Our target was a single-stranded DNA-binding protein from Pseudomonadota. The site was a mostly helical surface, where a hydrophobic patch lay among charged side chains.

Here is the target sequence: MQFVRLGEFFAAARITGPTHNLLQIRLGGPLDGFPICERLAGTGECRHKPLNEDQLVQHVLRGVAEANQHLGSAYVVSHIRYVENDTPPEKAYGFMAMRIVEHYHNGGAFESGLSTEQDG

And here is the nanobody we started from: EVQLVESGGGLVQPGGSLRLSCAASGFTISDYAMAWFRQAPGKEREFVAESYKDGFTFYGASVVGRFTMSRDDSKNTVYLQMNSLRAEDTAVYYCAAKEDEEDFGNYDYWGQGTLVTVSS

Folding the sequences together gives this model.
């Protein structure tokens, strides 16, 4: 899993064989606590139906809550970005969110841009 | 038949050290996320550490900097080195395994536990 910083967003990318998942989150304390979601268009061959946004958000929020419980922290997600036709199921995004928060909390490095797809 | 067997628990003074072992049989630990949890009397089960399939290891806030998790694939065994032990570390320690890392909070296999008591 690759950790990338994209402006104000902290991202995880999981690209392994047939699997493609990209999650971007902005950490912060929103006034009302509701994350703002943005679906990103697919950039390649689309073999998957659009992800269910409501389920994806619920999984992301549960993943952040799990990380907070492990870490004794109180991170809040203000924004979520994801690629609409990435690999199902939506529960993958809960795991990815948990990993982003754990990596961020422990001072892990976030690269300054996505790697090219020539990893191999 | 799958088994996880913890060992190495015991009585130790504050500031002391213990090393726990979890021997796995019936599956190969390299295909699994491996975790340590603990449960003190009257408390909810608490996350201690997890080693993901990609080699990342994360620790709970109460133990980070004091505990180290490791694997020995040749012995199909995971370890928890516990240093600078405190009274609040008193608990039954459980080893757990899951194949699907995306199903956080749901572990396929659990050990029977080993008791650690930190007392003067």
């Amino acid at each position: 899993m690759q950790f990338v910083r994209l402006g104000e967003f902290f991202a995880a990318a999981r690209i392994t064989g047939p699997t493609h998942n990209l999650l971007q989150i902005r950490l912060g304390g929103p006034l009302d606590g509701f994350p703002i979601c943005e679906r990103l268009a697919g950039t390649g061959e689309c073999r998957h139906k659009p992800l269910n946004e409501d389920q994806l958000v619920q999984h992301v929020l549960r993943g952040v809550a799990e990380a907070n419980q492990h870490l004794g922290s109180a991170y809040v997600v203000s924004h979520i970005r994801y690629v609409e036709n990435d690999t199902p199921p939506e529960k993958a995004y809960g795991f990815m969110a948990m990993r982003i928060v754990e990596h961020y909390h422990n001072g892990g490095a976030f690269e300054s841009g996505l790697s090219t797809e020539q990893d191999g | 038949e799958v088994q996880l067997v913890e060992s190495g628990g015991g009585l130790v003074q504050p500031g002391g050290s213990l090393r726990l072992s979890c021997a796995a049989s019936g599956f190969t630990i390299s295909d699994y996320a491996m975790a340590w949890f603990r449960q003190a009397p009257g408390k909810e089960r608490e996350f201690v550490a997890e080693s993901y399939k990609d080699g990342f290891t994360f620790y709970g806030a109460s133990v980070v900097g004091r505990f180290t998790m490791s694997r020995d694939d040749s012995k199909n065994t995971v370890y928890l080195q516990m240093n600078s032990l405190r009274a609040e570390d008193t608990a039954v320690y459980y080893c757990a395994a899951k194949e699907d890392e995306e199903d956080f909070g749901n572990y396929d296999y659990w050990g029977q536990g080993t008791l650690v008591t930190v007392s003067s």

Residues are numbered sequentially along each chain, without an antibody scheme. Every structure and outcome was computed, and none was confirmed by experiment. Each mutant was made from the best design so far, which I'll call the parent.

## Mutant 1: F104→S

Honestly, F104→S looked like a step backward in the prediction. In the binder's CDR3, F104 had packed against target R62, G63, E66, G94, F95 and M98. With serine, the binder could not be placed reliably, probably because a small polar group left that patch uncovered.

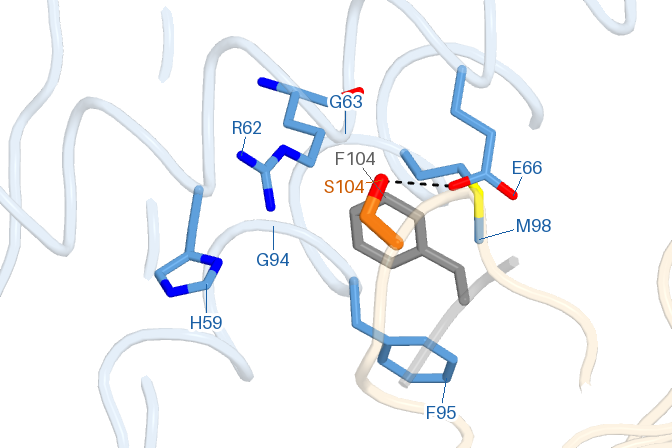
F104→S near target R62, F95 and M98, with the old side chain gray, the new one orange and target residues blue. The close-ups each come from a single predicted structure, whose polar contacts are dashed; a bond that most other predictions lack is treated as absent in the text.

## Mutant 2: D103→Y

With D103→Y installed, the nanobody was predicted to be an inferior binder. This CDR3 aspartate had no lasting target contact, and the mutant had no dependable pose, so contacts did not explain the loss.

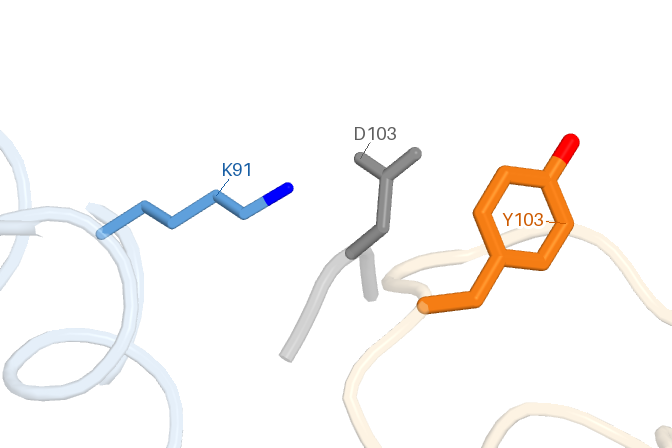
D103→Y beside target K91.

## Mutant 3: E101→M

The E101→M mutant was expected to bind more weakly than the parent. The glutamate, in CDR3, had rested against target F95. Methionine often suits an aromatic neighbor, yet here it left the binding mode uncertain.

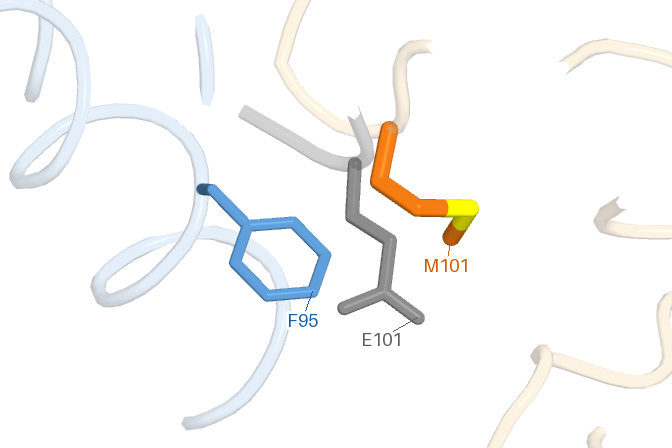
E101→M beside target F95.

## Mutant 4: Y52→K

Introduced into CDR2, Y52→K was a predicted setback for binding. Tyrosine had lain against target F95, M98 and R99 and hydrogen-bonded to target E102. Lysine gave no convincing complex, perhaps because it removed the ring and put a positive charge near R99.

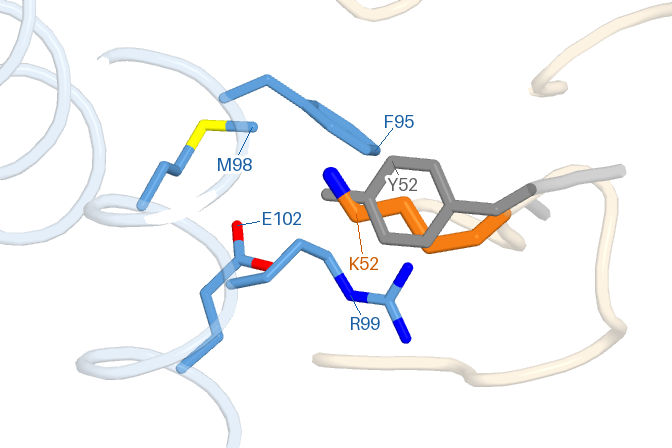
Y52→K among target F95, M98, R99 and E102.

## Mutant 5: E101→W

Binding-wise, E101→W was modelled as impaired. Glutamate's contact with target F95 gave way to an unresolved pose, suggesting that a big aromatic ring was no substitute.

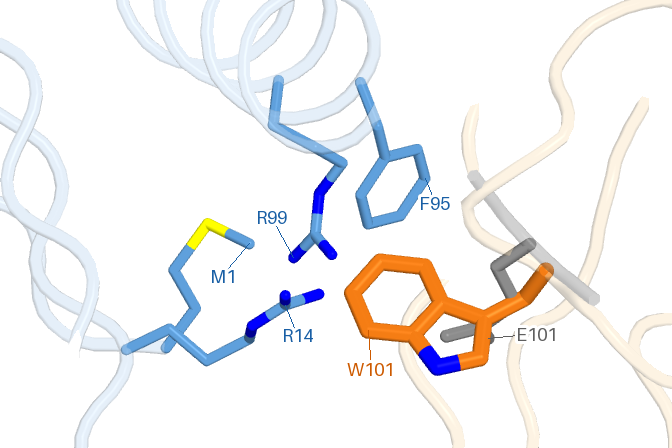
E101→W laid onto the parent's pose, with target M1, R14, F95 and R99.

## Mutant 6: F104→Y

All told, F104→Y was predicted to bind about as well as the parent. Tyrosine kept most of the ring's packing and added a hydrogen bond to target H59. Elsewhere, binder Y52 lost target M98, and the binder's framework residue A61 lost its backbone hydrogen bond to target H70 and its contact with target L71. Gains and losses may have cancelled, and the starting design remained the parent.

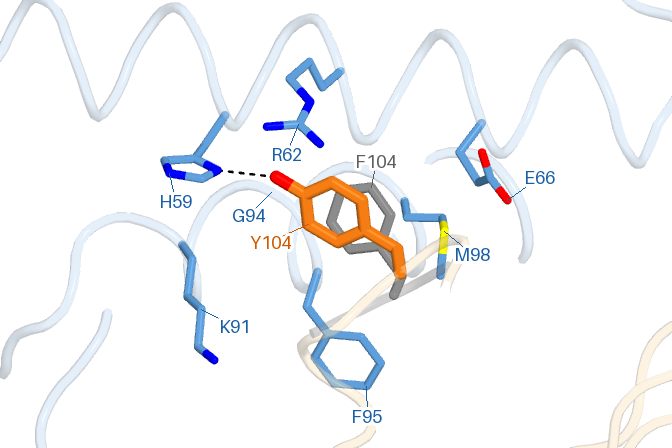
F104→Y among target H59, R62, E66, F95 and M98.

## Mutant 7: F58→Y

Honestly, F58→Y looked like an improvement in the prediction. This CDR2 phenylalanine had touched only target E102. Tyrosine packed against target H70, L71 and E102, and hydrogen-bonded to both H70 and E102.

A hydroxyl can both donate and accept hydrogen bonds, which plausibly suited these two polar partners. The same binder Y52 and A61 contacts disappeared as in the previous mutant, but here the gains apparently outweighed them. We carried Y58 forward.

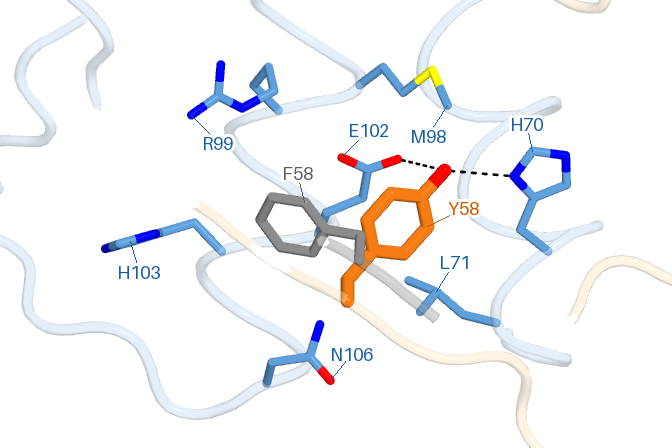
F58→Y with target H70, L71 and E102.

## Mutant 8: E101→D

With E101→D installed, the nanobody was predicted to be far inferior to its new parent. Aspartate kept the charge but yielded no trustworthy pose. It is one carbon shorter, so glutamate's reach along target F95 may have mattered.

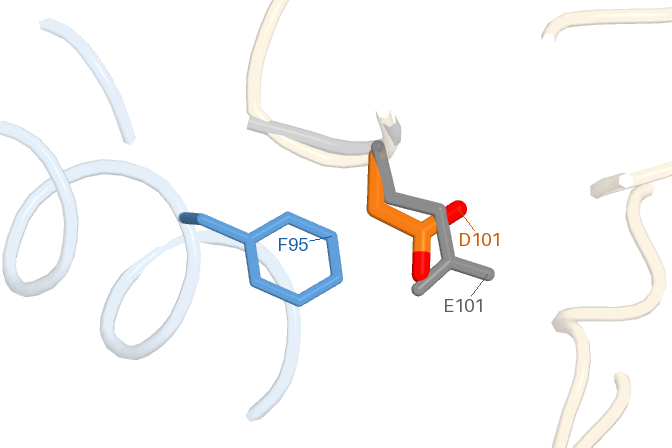
E101→D next to target F95.

## Mutant 9: D54→Y

The D54→Y mutant was expected to bind far more weakly than the parent. In CDR2, D54 had formed a salt bridge with target R99. Neutral, bulky tyrosine could not supply that pairing, which may be why no clear pose emerged.

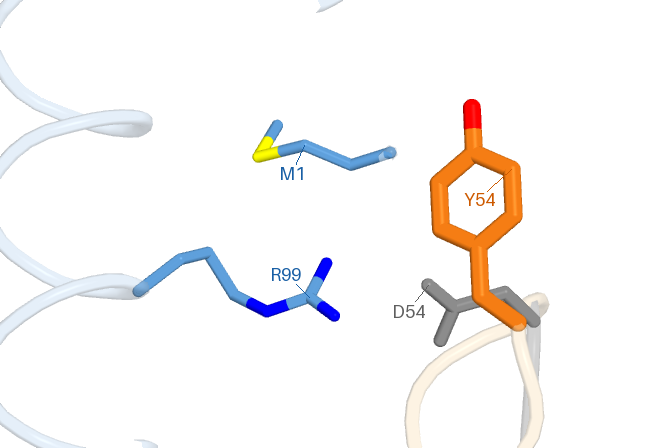
D54→Y laid onto the parent's pose, with target M1 and R99.

## Mutant 10: F56→Y

Introduced into CDR2, F56→Y was a large predicted improvement for binding. In this parent, phenylalanine had leaned on target E102, whereas tyrosine lay against target R99. Aromatic rings often pair well with arginine, but no new hydrogen bond appeared, and that swap hardly explained so large a gain. This mutant became the parent.

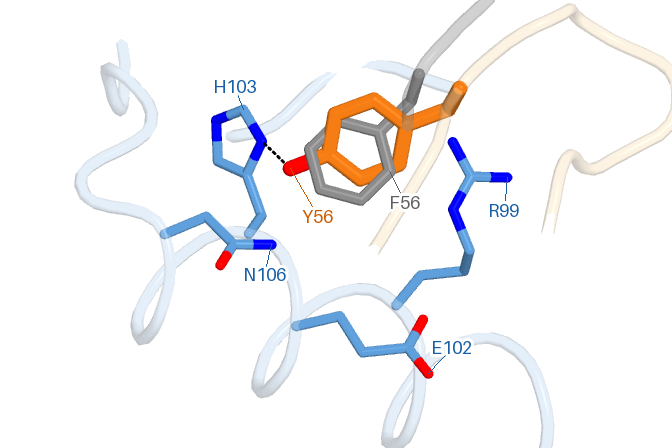
F56→Y among target R99, E102, H103 and N106.

## Mutant 11: Y56→L

Binding-wise, Y56→L was modelled as essentially unchanged. Leucine touched target F3 instead of R99. Meanwhile, binder Y58 traded its hydrogen bond with target E102 for one with H103, and gained packing against target H103 and N106. So position 56 apparently could do without a ring or a hydroxyl, though the parent kept its tyrosine.

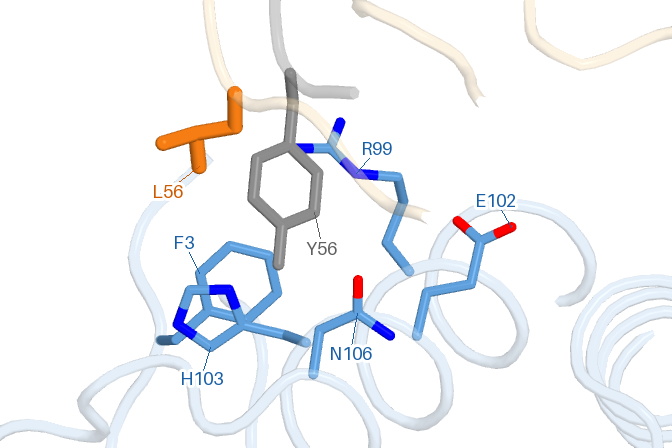
Y56→L with target F3, R99, E102, H103 and N106.

## Mutant 12: E101→P

All told, E101→P was predicted to bind far more weakly. Proline still touched target F95, and binder D103 even gained a salt bridge with target K91. The contacts did not account for the loss, although proline may have strained the loop.

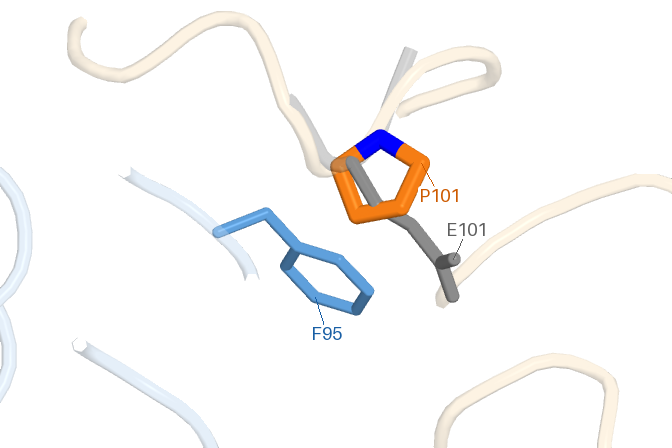
E101→P beside target F95.

## Mutant 13: E101→G

Frankly, E101→G looked like a big step backward in the prediction. Glycine had no side chain to lay against target F95 and may have loosened CDR3. The binder's placement became uncertain.

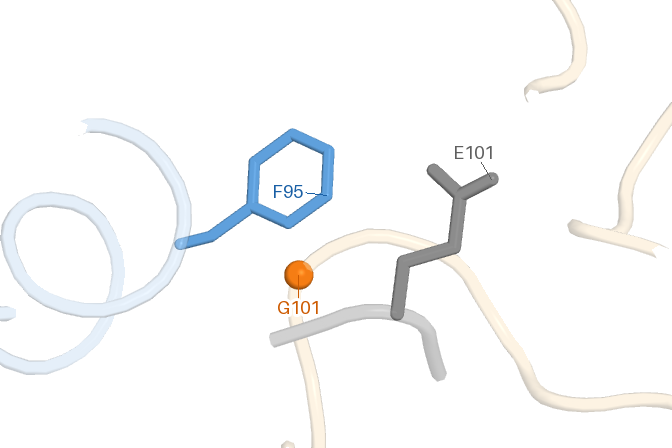
E101→G near target F95.

## Mutant 14: F104→I

With F104→I installed, the nanobody was predicted to be a superior binder. Isoleucine kept the packing against target E66, G94, F95 and M98. It gave up packing against target R62 and G63, but a backbone hydrogen bond to R62 appeared. Perhaps a compact hydrophobic group let the loop settle while still covering the patch, as serine could not. We carried I104 forward.

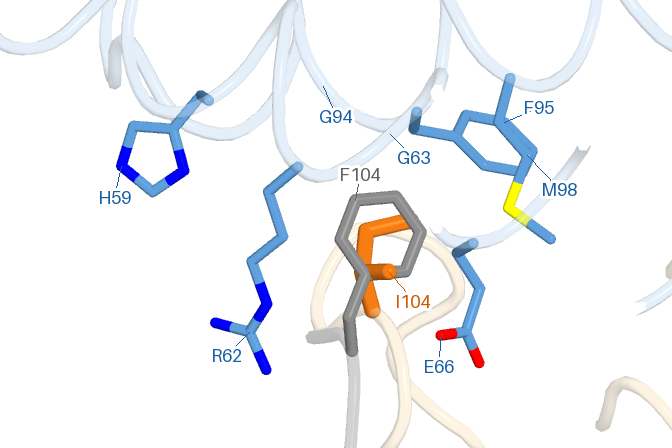
F104→I among target R62, E66, G94, F95 and M98.

## Mutant 15: D54→G

The D54→G mutant was expected to bind far more weakly than the parent. The edit removed target R99's salt-bridge partner and left no reliable pose. Since both a large and a tiny replacement fared badly, lost charge was the likely common cause.

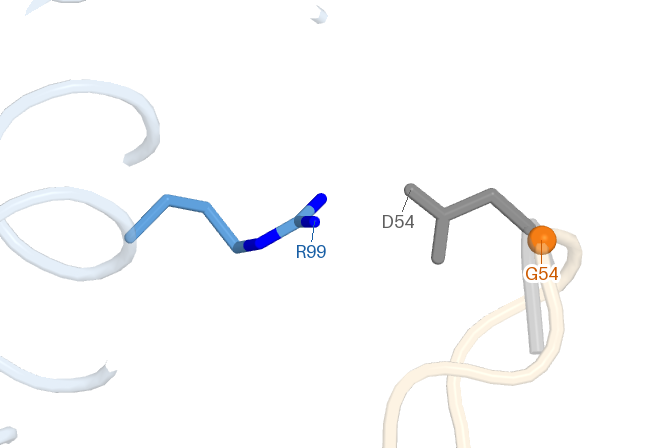
D54→G laid onto the parent's pose, with target R99.

## Mutant 16: E101→I

Introduced into this binder, E101→I was a large predicted setback. Isoleucine preserved the contact with target F95, but binder I104 lost target M98. Branching close to the backbone may have shifted the loop.

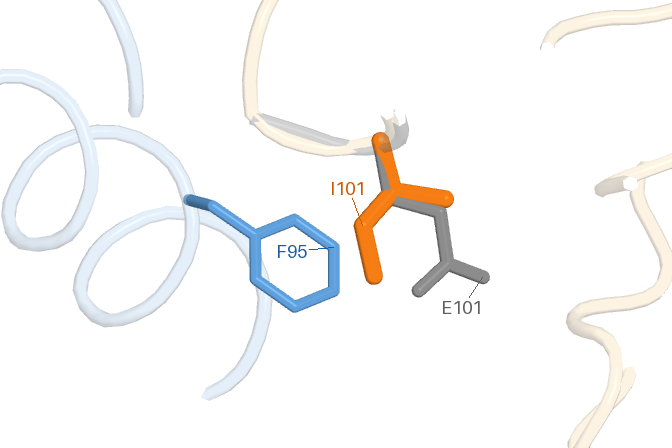
E101→I next to target F95.

## The resulting design

The best design combined F58→Y, F56→Y and F104→I. Its interface was modelled with confidence, and it was predicted to bind far better than the start.

Here is its sequence: EVQLVESGGGLVQPGGSLRLSCAASGFTISDYAMAWFRQAPGKEREFVAESYKDGYTYYGASVVGRFTMSRDDSKNTVYLQMNSLRAEDTAVYYCAAKEDEEDIGNYDYWGQGTLVTVSS

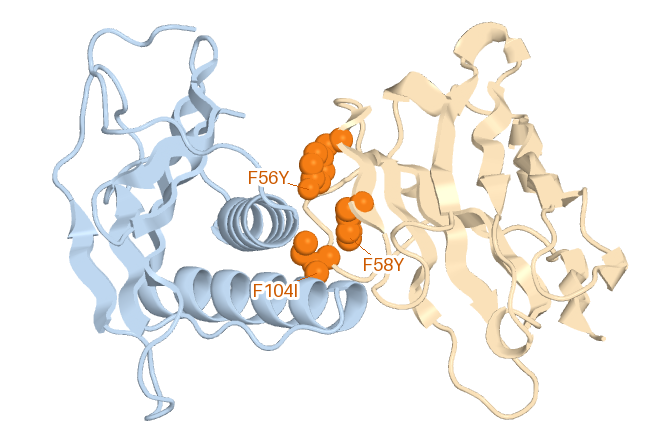
The whole final complex, with the target pale blue, the binder pale orange and the side chains changed from the start as orange spheres.

So what did this target want from a binder? In CDR2, the predictions favored tyrosine at 52 against target F95 and R99, aspartate at 54 paired with R99, and tyrosine at 58 linking target H70 and E102. At 56, tyrosine beat phenylalanine, and leucine did about as well as tyrosine. In the final complex, Y56 hydrogen-bonded to target N106 and the backbone of target E102.

In CDR3, they favored a hydrophobic side chain at 104 over target F95 and M98, with isoleucine the best tried. At 101, glutamate beat every replacement, although its lone contact did not reveal why. Binder D100 and E102 formed salt bridges with target K91 and R14, respectively, and framework F47 touched target H70, but those positions went untested.

The predictions argued against serine at 104, lysine at 52, tyrosine at 103, and giving up either D54 or E101. They favored keeping those acids and making modest edits where the binder already packed against the helices.